# Nanobody replacements against an actinomycete AIG2-like protein

The binder, a nanobody, covered a surface of helices and adjoining loops on a gamma-glutamylcyclotransferase AIG2-like domain-containing protein from Actinomycetes. This surface mixed nonpolar patches with exposed backbone and acidic side chains.

Target sequence: MSELLFSYGTLRQSGVQQALFGRAVPTVADVLPGYRVDVVVITDPEVIAQSGSDRHPILRRGADGDAVDGACLELTPDELAAADAYEVDDYVRVAVTLGSGRNAWVYVAGEDAA

Starting binder: QGQLVESGGGLVQPGGSLRLSCADAGDISGYFLMAWYRQAPGKERELVARIIRDVNIKYADFVKGRFTISRDNAKSTLYLQMNSLKPEDTAMYYCARWVDPRVAIEYWGQGTRVTVSA

In silico complex, binder last:
């Protein structure tokens, strides 16, 4: 049994996949319509120091006609749980329909706590 | 900040045990991903075990139940208990951590050497 996850971010990277899943995960290119990649300003000094930047990409709902290029990963339930643990504090997992017509999960920004 | 120091390596006979420690001056309870890697001379660095937010643990297939990863947030320390050691476990062992999933930047320690030989 597998789950389809769309990623525009670091889950596509071999190093991340090896750390989380213990394997390279084949990716299939796809598109997420109605979203755009925006920039968020990070204030956490440790994140800034390690990344070298106070500016990081984040997925935001966009206008009709906007789209984000990314890739789909087929994950087992255990692998999806690892991805959830990897993303959970920053994002919420939601169901979407991709440009190909496939249904997939994607992580989107939750509201920041004040 | 973010300085990882490994210890606990050494020379051990086959079948022996070692416990590796990875200390961080900071509070590790906030780190979402910590891991142990190893590298034998002339080989690629490979994952041994990792833990995500104290809730999700994975071991490499070659571990086969011999190693246990754990973390003690009160002592700011990540551990790797290594039992039933084999000559092929000989390598430099590294601790790693990742702070933010949006930027896959990992910090590494200097490593601690494990040698398994008769």
């Amino acid at each position: 049994m597998s789950e389809l996850l769309f990623s525009y971010g670091t889950l596509r990277q071999s190093g991340v996949q090896q750390a989380l899943f213990g394997r390279a995960v084949p990716t299939v290119a796809d598109v997420l319509p109605g979203y755009r990649v925006d920039v968020v300003v990070i204030t956490d000094p440790e994140v800034i120091a390690q990344s070298g930047s106070d500016r990081h990409p984040i997925l935001r709902r966009g206008a009709d006609g906007d789209a984000v290029d990314g890739a789909c990963l087929e994950l087992t339930p255990d692998e999806l749980a690892a991805a959830d643990a990897y993303e959970v504090d920053d994002y919420v997992r939601v169901a979407v329909t991709l440009g190909s017509g496939r249904n997939a999960w994607v992580y989107v920004a939750g509201e920041d706590a004040a | 900040q973010g300085q990882l120091v490994e210890s606990g390596g050494g020379l051990v006979q086959p079948g022996g045990s070692l416990r590796l420690s990875c200390a961080d001056a900071g509070d590790i309870s906030g780190y979402f991903l910590m891991a142990w890697y190893r590298q034998a001379p002339g080989k690629e660095r490979e994952l041994v075990a990792r833990i995500i937010r104290d809730v999700n643990i994975k071991y490499a297939d070659f571990v086969k139940g011999r190693f246990t990863i754990s973390r003690d947030n009160a002592k700011s320390t990540l551990y790797l208990q290594m039992n039933s050691l084999k000559p092929e476990d000989t390598a430099m062992y590294y601790c790693a951590r990742w702070v933010d999933p949006r930027v896959a930047i990992e910090y590494w320690g200097q490593g601690t050497r494990v040698t398994v030989s008769a």

All structures and outcomes here were computed from models of the interface, and none was measured. Each design was compared with the parent sequence, meaning the best one up to that point. Numbering is sequential along each chain and follows no antibody scheme. Residues belong to the binder unless marked as the target's.

Design 1. Y107L, placed in CDR3 of the starting binder, left predicted binding about where it was. Leucine lay against target Gln50 as tyrosine had, suggesting that this contact did not need an aromatic ring. The replacement was not kept.

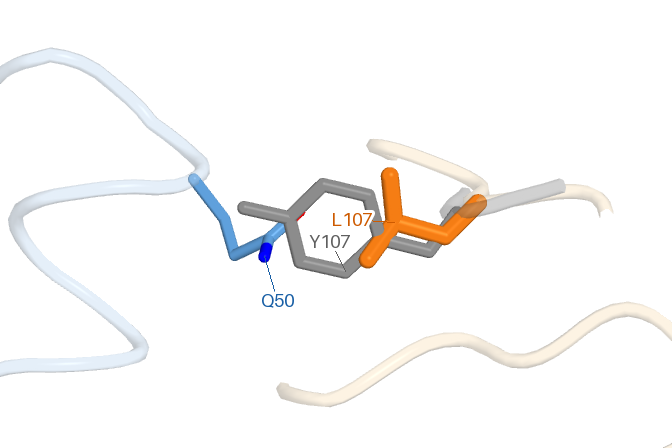
Y107L beside target Gln50, with the old side chain gray, the new one orange and the target's residues blue. In every panel, a dashed line is a polar contact in that particular model; only those that persist from model to model count as bonds in the text.

Design 2. P101F and R102W together kept predicted affinity roughly unchanged. Pro101 had made backbone hydrogen bonds to target Thr10 and Tyr86, while Arg102 only grazed the surface. In a shifted pose, Phe101 met target Ser53, Arg55, His56 and Pro57, and Trp102 met target Val39 and Pro57. The new packing may have offset the lost bonds, and the parent sequence stayed.

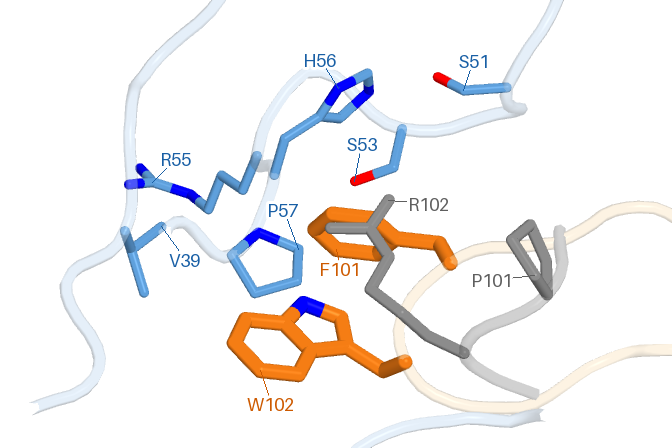
P101F and R102W near target Val39, His56 and Pro57, with the old binder laid onto the new pose.

Design 3. Y31D with R50H was expected to weaken the complex. Tyr31 had hydrogen-bonded to target Glu46, and Arg50 to the backbone of target Ala19 and Leu20. The variant could not be placed reliably, but aspartate might repel the glutamate, and histidine might fall short of that backbone. Both were dropped.

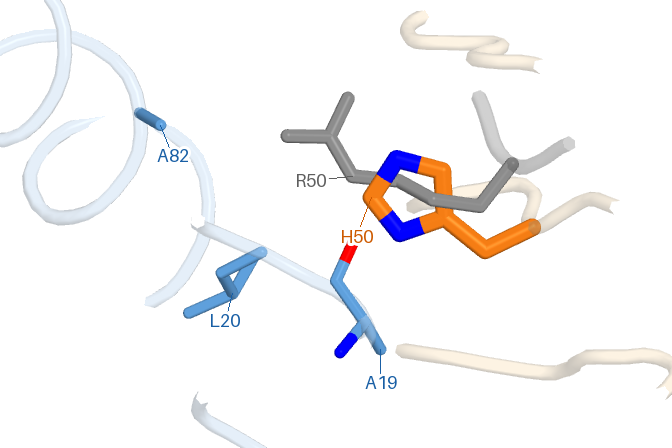
R50H near target Ala19, Leu20 and Ala82.

Design 4. The sequence containing I52V and K58L was predicted to bind more tightly. In CDR2, Ile52 had touched target Leu20, Ala82 and Ala85, whereas the smaller valine sat against target Ala85 and Tyr86. Leu58 kept lysine's contact with target Phe21, and an uncharged side chain plausibly suited that ring better. The pair was carried forward, with neither contribution isolated.

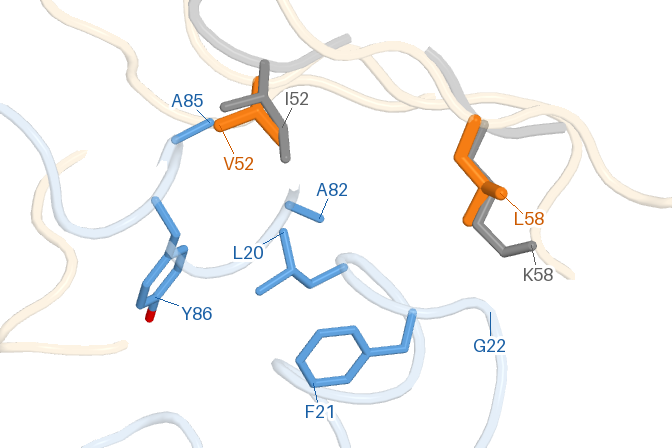
I52V and K58L near target Leu20, Phe21, Ala85 and Tyr86.

Design 5. The binder bearing N56I and R102I fell far below the parent sequence in predicted binding. Asn56 had rested on target Ala82, and Arg102 had touched target His56 and formed a salt bridge with target Asp90. Isoleucine cannot pair with an acid, although the lack of a dependable model left the cause open. Neither was kept.

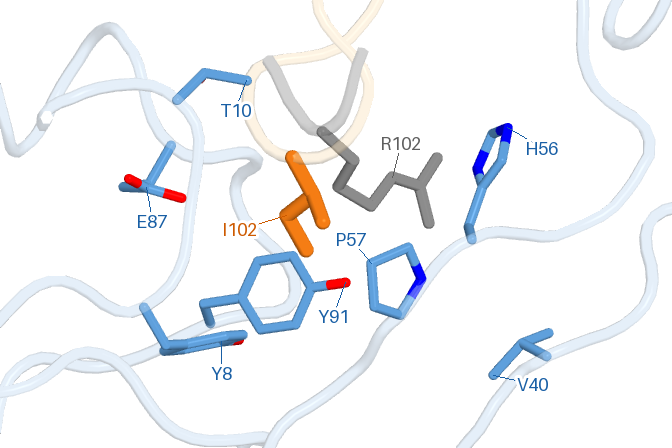
R102I among target Tyr8, His56, Glu87 and Tyr91.

Design 6. With L33F and D100I, computed affinity fell sharply. Leu33 had lain against target Ala19, and Asp100 had hydrogen-bonded to target His56. No trustworthy arrangement emerged, so crowding by the phenyl ring or the branched isoleucine was only a possible reason. The parent sequence stood.

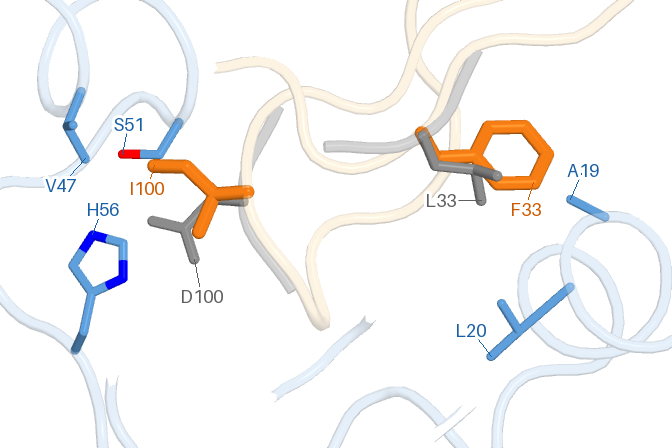
L33F and D100I laid onto the earlier pose, near target Ala19, Leu20, Ser51 and His56.

Design 7. D100S and I105T, placed in the parent sequence, left modelled binding about level. Ser100 gave up the hydrogen bond to target His56, while Thr105 kept isoleucine's contact with target Ser51 and added a bond to its backbone. One polar contact may have balanced the other, and the pair was not adopted.

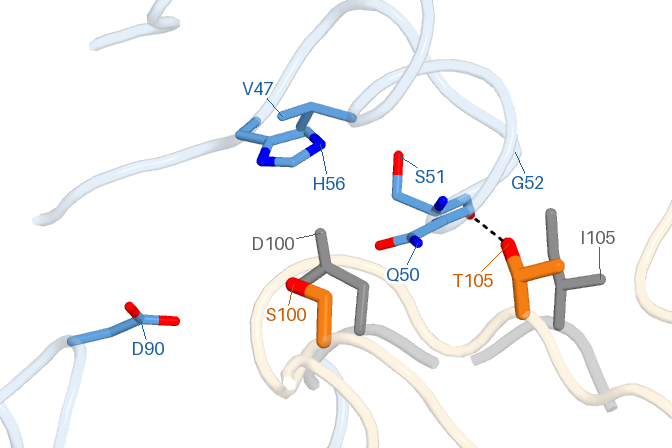
D100S and I105T near target Gln50, Ser51 and His56.

Design 8. G30L and A104G together raised this binder's predicted affinity. Leu30 in CDR1 reached target Gln50, where glycine had made no lasting contact. Gly104 lost alanine's packing against target Thr10, while Phe32 and Pro101 both gained contact with target Val88. Added nonpolar surface or a more adaptable CDR3 could explain the gain, and both replacements were kept.

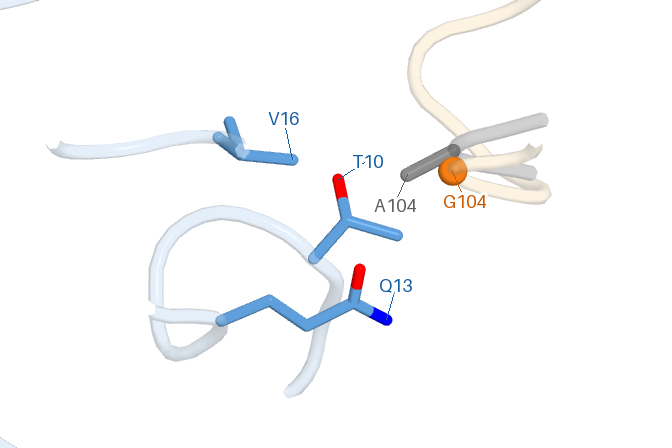
A104G near target Thr10, Gln13 and Val16.

Design 9. V52Q with R53S was expected to weaken the complex greatly. Val52 had nestled against target Ala85 and Tyr86. Arg53 had bonded to the backbone of target Ala85 and Glu87 and paired with target Asp89. The variant's placement was uncertain, but glutamine probably suited the nonpolar patch poorly, and serine lacks arginine's reach and charge. Both were discarded.

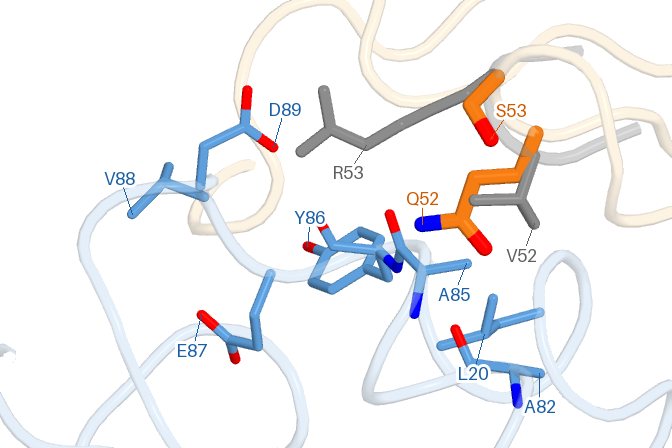
V52Q and R53S laid onto the earlier pose, near target Ala85, Tyr86, Glu87 and Asp89.

Design 10. The sequence containing D100T and G104L was predicted to bind far more loosely. Asp100 had only brushed target Ser51 and His56, as Gly104 had target Thr10 and Gln13, so the old contacts did not explain the drop. Leucine may have lacked room, though no reliable structure showed this. The parent sequence remained.

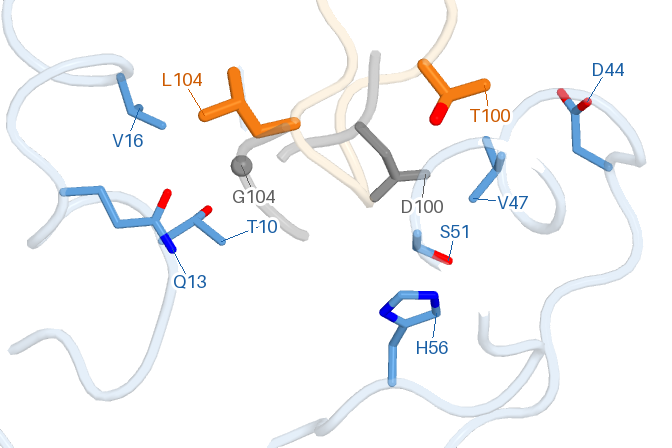
D100T and G104L near target Thr10, Gln13, Ser51 and His56.

Design 11. The binder bearing R50K greatly underperformed the parent sequence in the predictions. Arg50 had lain along target Ala19 and Leu20 and hydrogen-bonded to the backbone of both, whereas the variant found no convincing fit. Lysine preserves the charge, so arginine's broad, multi-donor guanidinium group was probably what mattered. Arginine was retained.

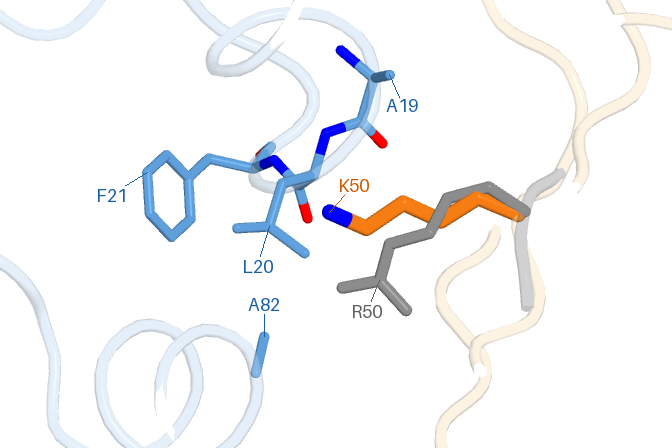
R50K laid onto the earlier pose, near target Ala19, Leu20 and Phe21.

Design 12. With V103T, predicted affinity rose. Valine had leaned on target Ser51 and Ser53, while threonine hydrogen-bonded to the backbone of target Ser51. Exchanging a methyl for a hydroxyl apparently satisfied a polar group with little change in shape. Thr103 was carried forward.

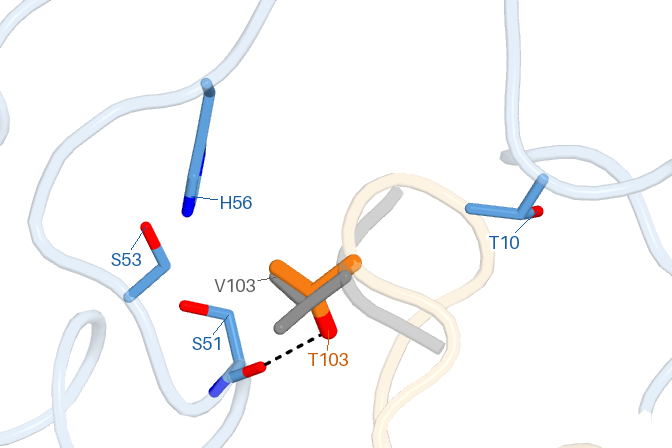
V103T near target Ser51, Ser53 and His56.

Design 13. V99G and D100G, placed in the parent sequence, shifted predicted binding favorably. Val99 had touched target Gln50 and Ser51, and Asp100 the latter. The glycines instead made backbone hydrogen bonds, Gly99 to target Gln50 and Gly100 to target Tyr86, which lost its bond to Pro101. Removing the side chains may have let the loop settle closer. Both were kept.

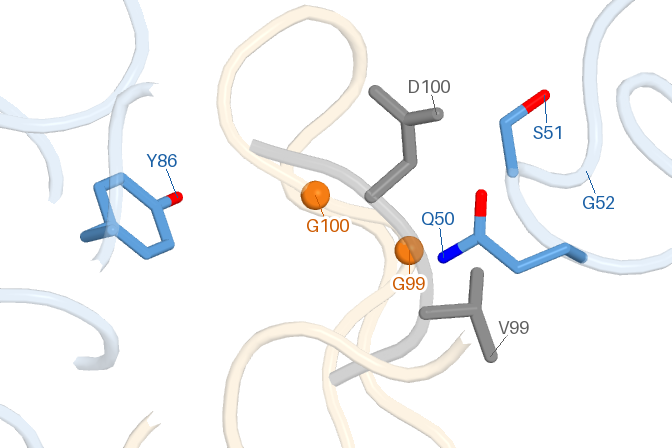
V99G and D100G near target Gln50, Ser51 and Tyr86.

Design 14. R53A and G100I together lowered computed affinity steeply. Ala53 lost arginine's bond to the backbone of target Ala85 and its contact with target Val88. Ile100 met target Ser51 and His56 but lacked glycine's bond to target Tyr86. Either loss could have been responsible, and neither replacement was kept.

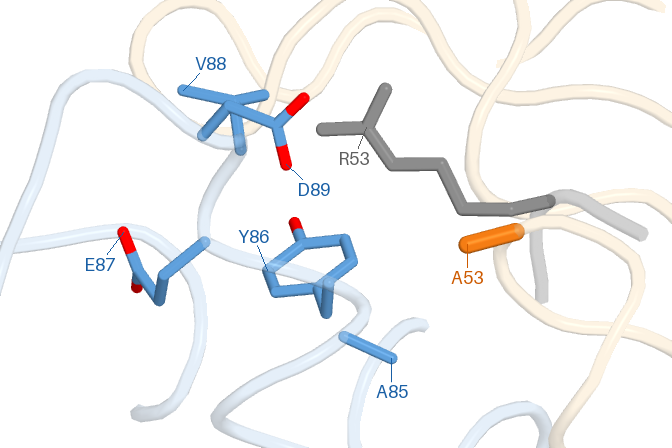
R53A near target Ala85, Val88 and Asp89.

Design 15. P101T with T103S was expected to weaken the complex. Both positions held their contacts, and Thr101 even added a hydrogen bond to target Asp90. However, the bonds from Gly99 to target Gln50 and from Arg102 to target Tyr8 disappeared, perhaps because the loop was less well braced. The pair was set aside.

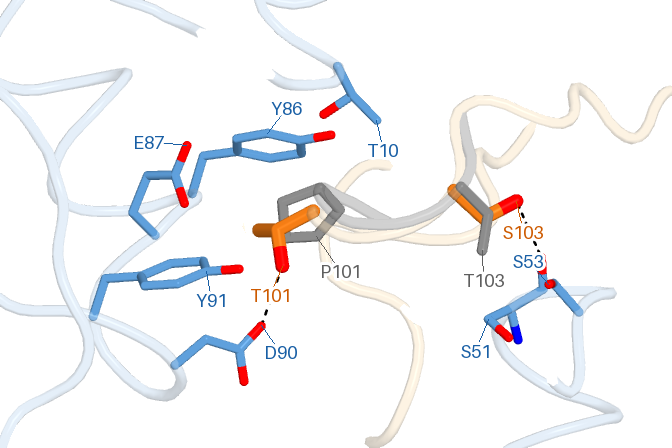
P101T and T103S near target Thr10, Ser51, Tyr86 and Asp90.

Design 16. The sequence containing F32Y was predicted to bind about as tightly as before. The ring stayed on target Tyr86 but left target Gln50, and the added hydroxyl gained no hydrogen bond across the interface. Phe32 remained in the parent sequence.

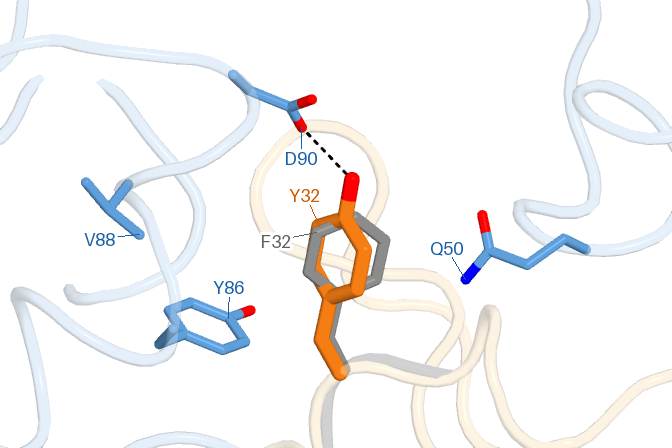
F32Y near target Gln50, Tyr86 and Val88.

Design 17. The binder bearing P101V underperformed the parent sequence in modelled binding. Valine preserved proline's contacts with target Thr10, Tyr86 and Glu87 and also reached target Tyr91. Yet Phe32 parted from target Gln50 and Tyr86, and Arg102 lost its bond to target Tyr8. Proline, whose rigid ring may have organized these surroundings, was retained.

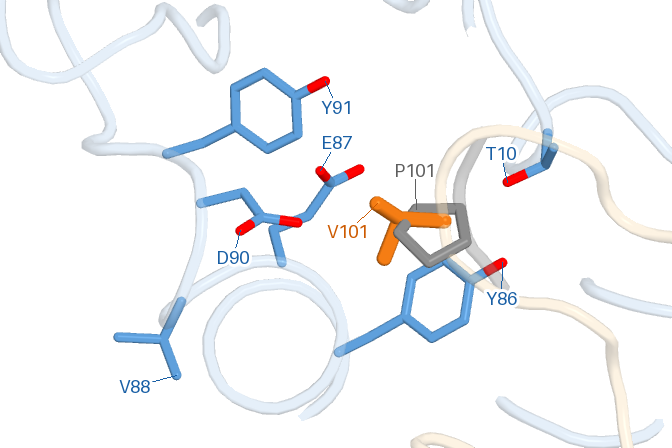
P101V near target Thr10, Tyr86, Glu87 and Tyr91.

Design 18. With G100F and P101E, predicted affinity fell a long way. Phe100 lay against target Val47, Ser51 and His56, while Glu101 hardly engaged the surface. The backbone bonds to target Tyr86 and Thr10 were both gone. Bulk may have displaced the loop, or nearby target acids may have repelled the glutamate. Both were dropped.

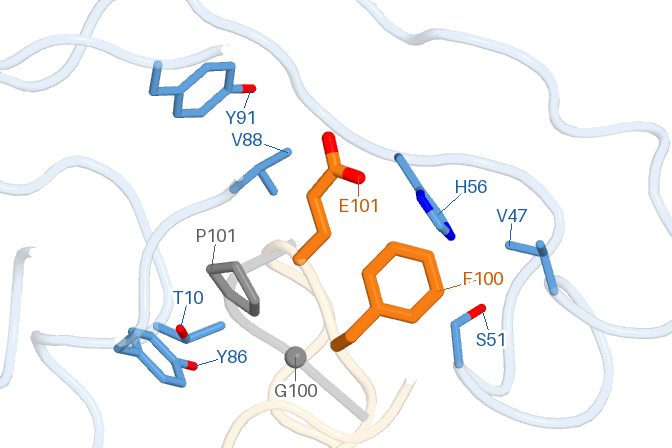
G100F and P101E near target Thr10, Val47, His56 and Tyr86.

Design 13 was the best overall, with predicted binding far better than that of the starting binder. It carried G30L, I52V, K58L, V99G, D100G, V103T and A104G.

Final sequence: QGQLVESGGGLVQPGGSLRLSCADAGDISLYFLMAWYRQAPGKERELVARIVRDVNILYADFVKGRFTISRDNAKSTLYLQMNSLKPEDTAMYYCARWGGPRTGIEYWGQGTRVTVSA

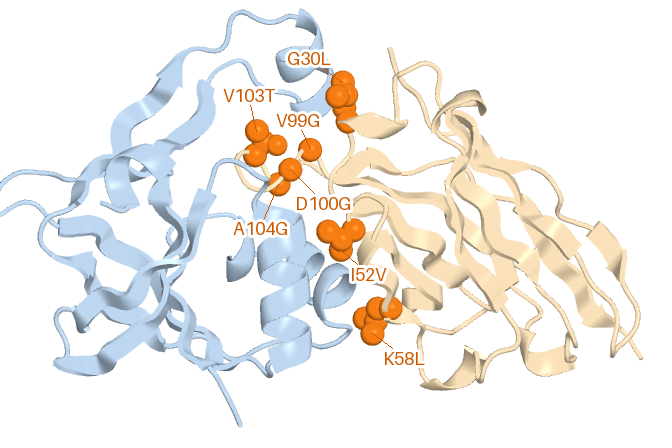
The final complex, with the target pale blue, the binder pale orange and the side chains that differ from the start as orange spheres.

The predictions favored a binder that hydrogen-bonded to the target's exposed backbone. The clearest cases, each tested alone, were Arg50 at target Ala19 and Leu20, and Thr103 at target Ser51. Arg53 appeared to serve similarly at target Ala85, though it was only replaced in pairs. Around these bonds, the favored side chains were nonpolar: Leu30, an aromatic ring at 32 and Val52 against target Tyr86, and Leu58 against target Phe21.

In CDR3, the models preferred glycines at 99, 100 and 104, all of which bonded to the target through their backbone, together with Pro101 and an Arg102 paired with target Glu87. They disfavored lysine at 50 and valine at 101. On the weaker evidence of paired replacements, they also argued against shortening Arg53 or putting bulky or branched side chains at 100 and 104. An added contact was no guarantee of better predicted binding when neighboring ones were lost.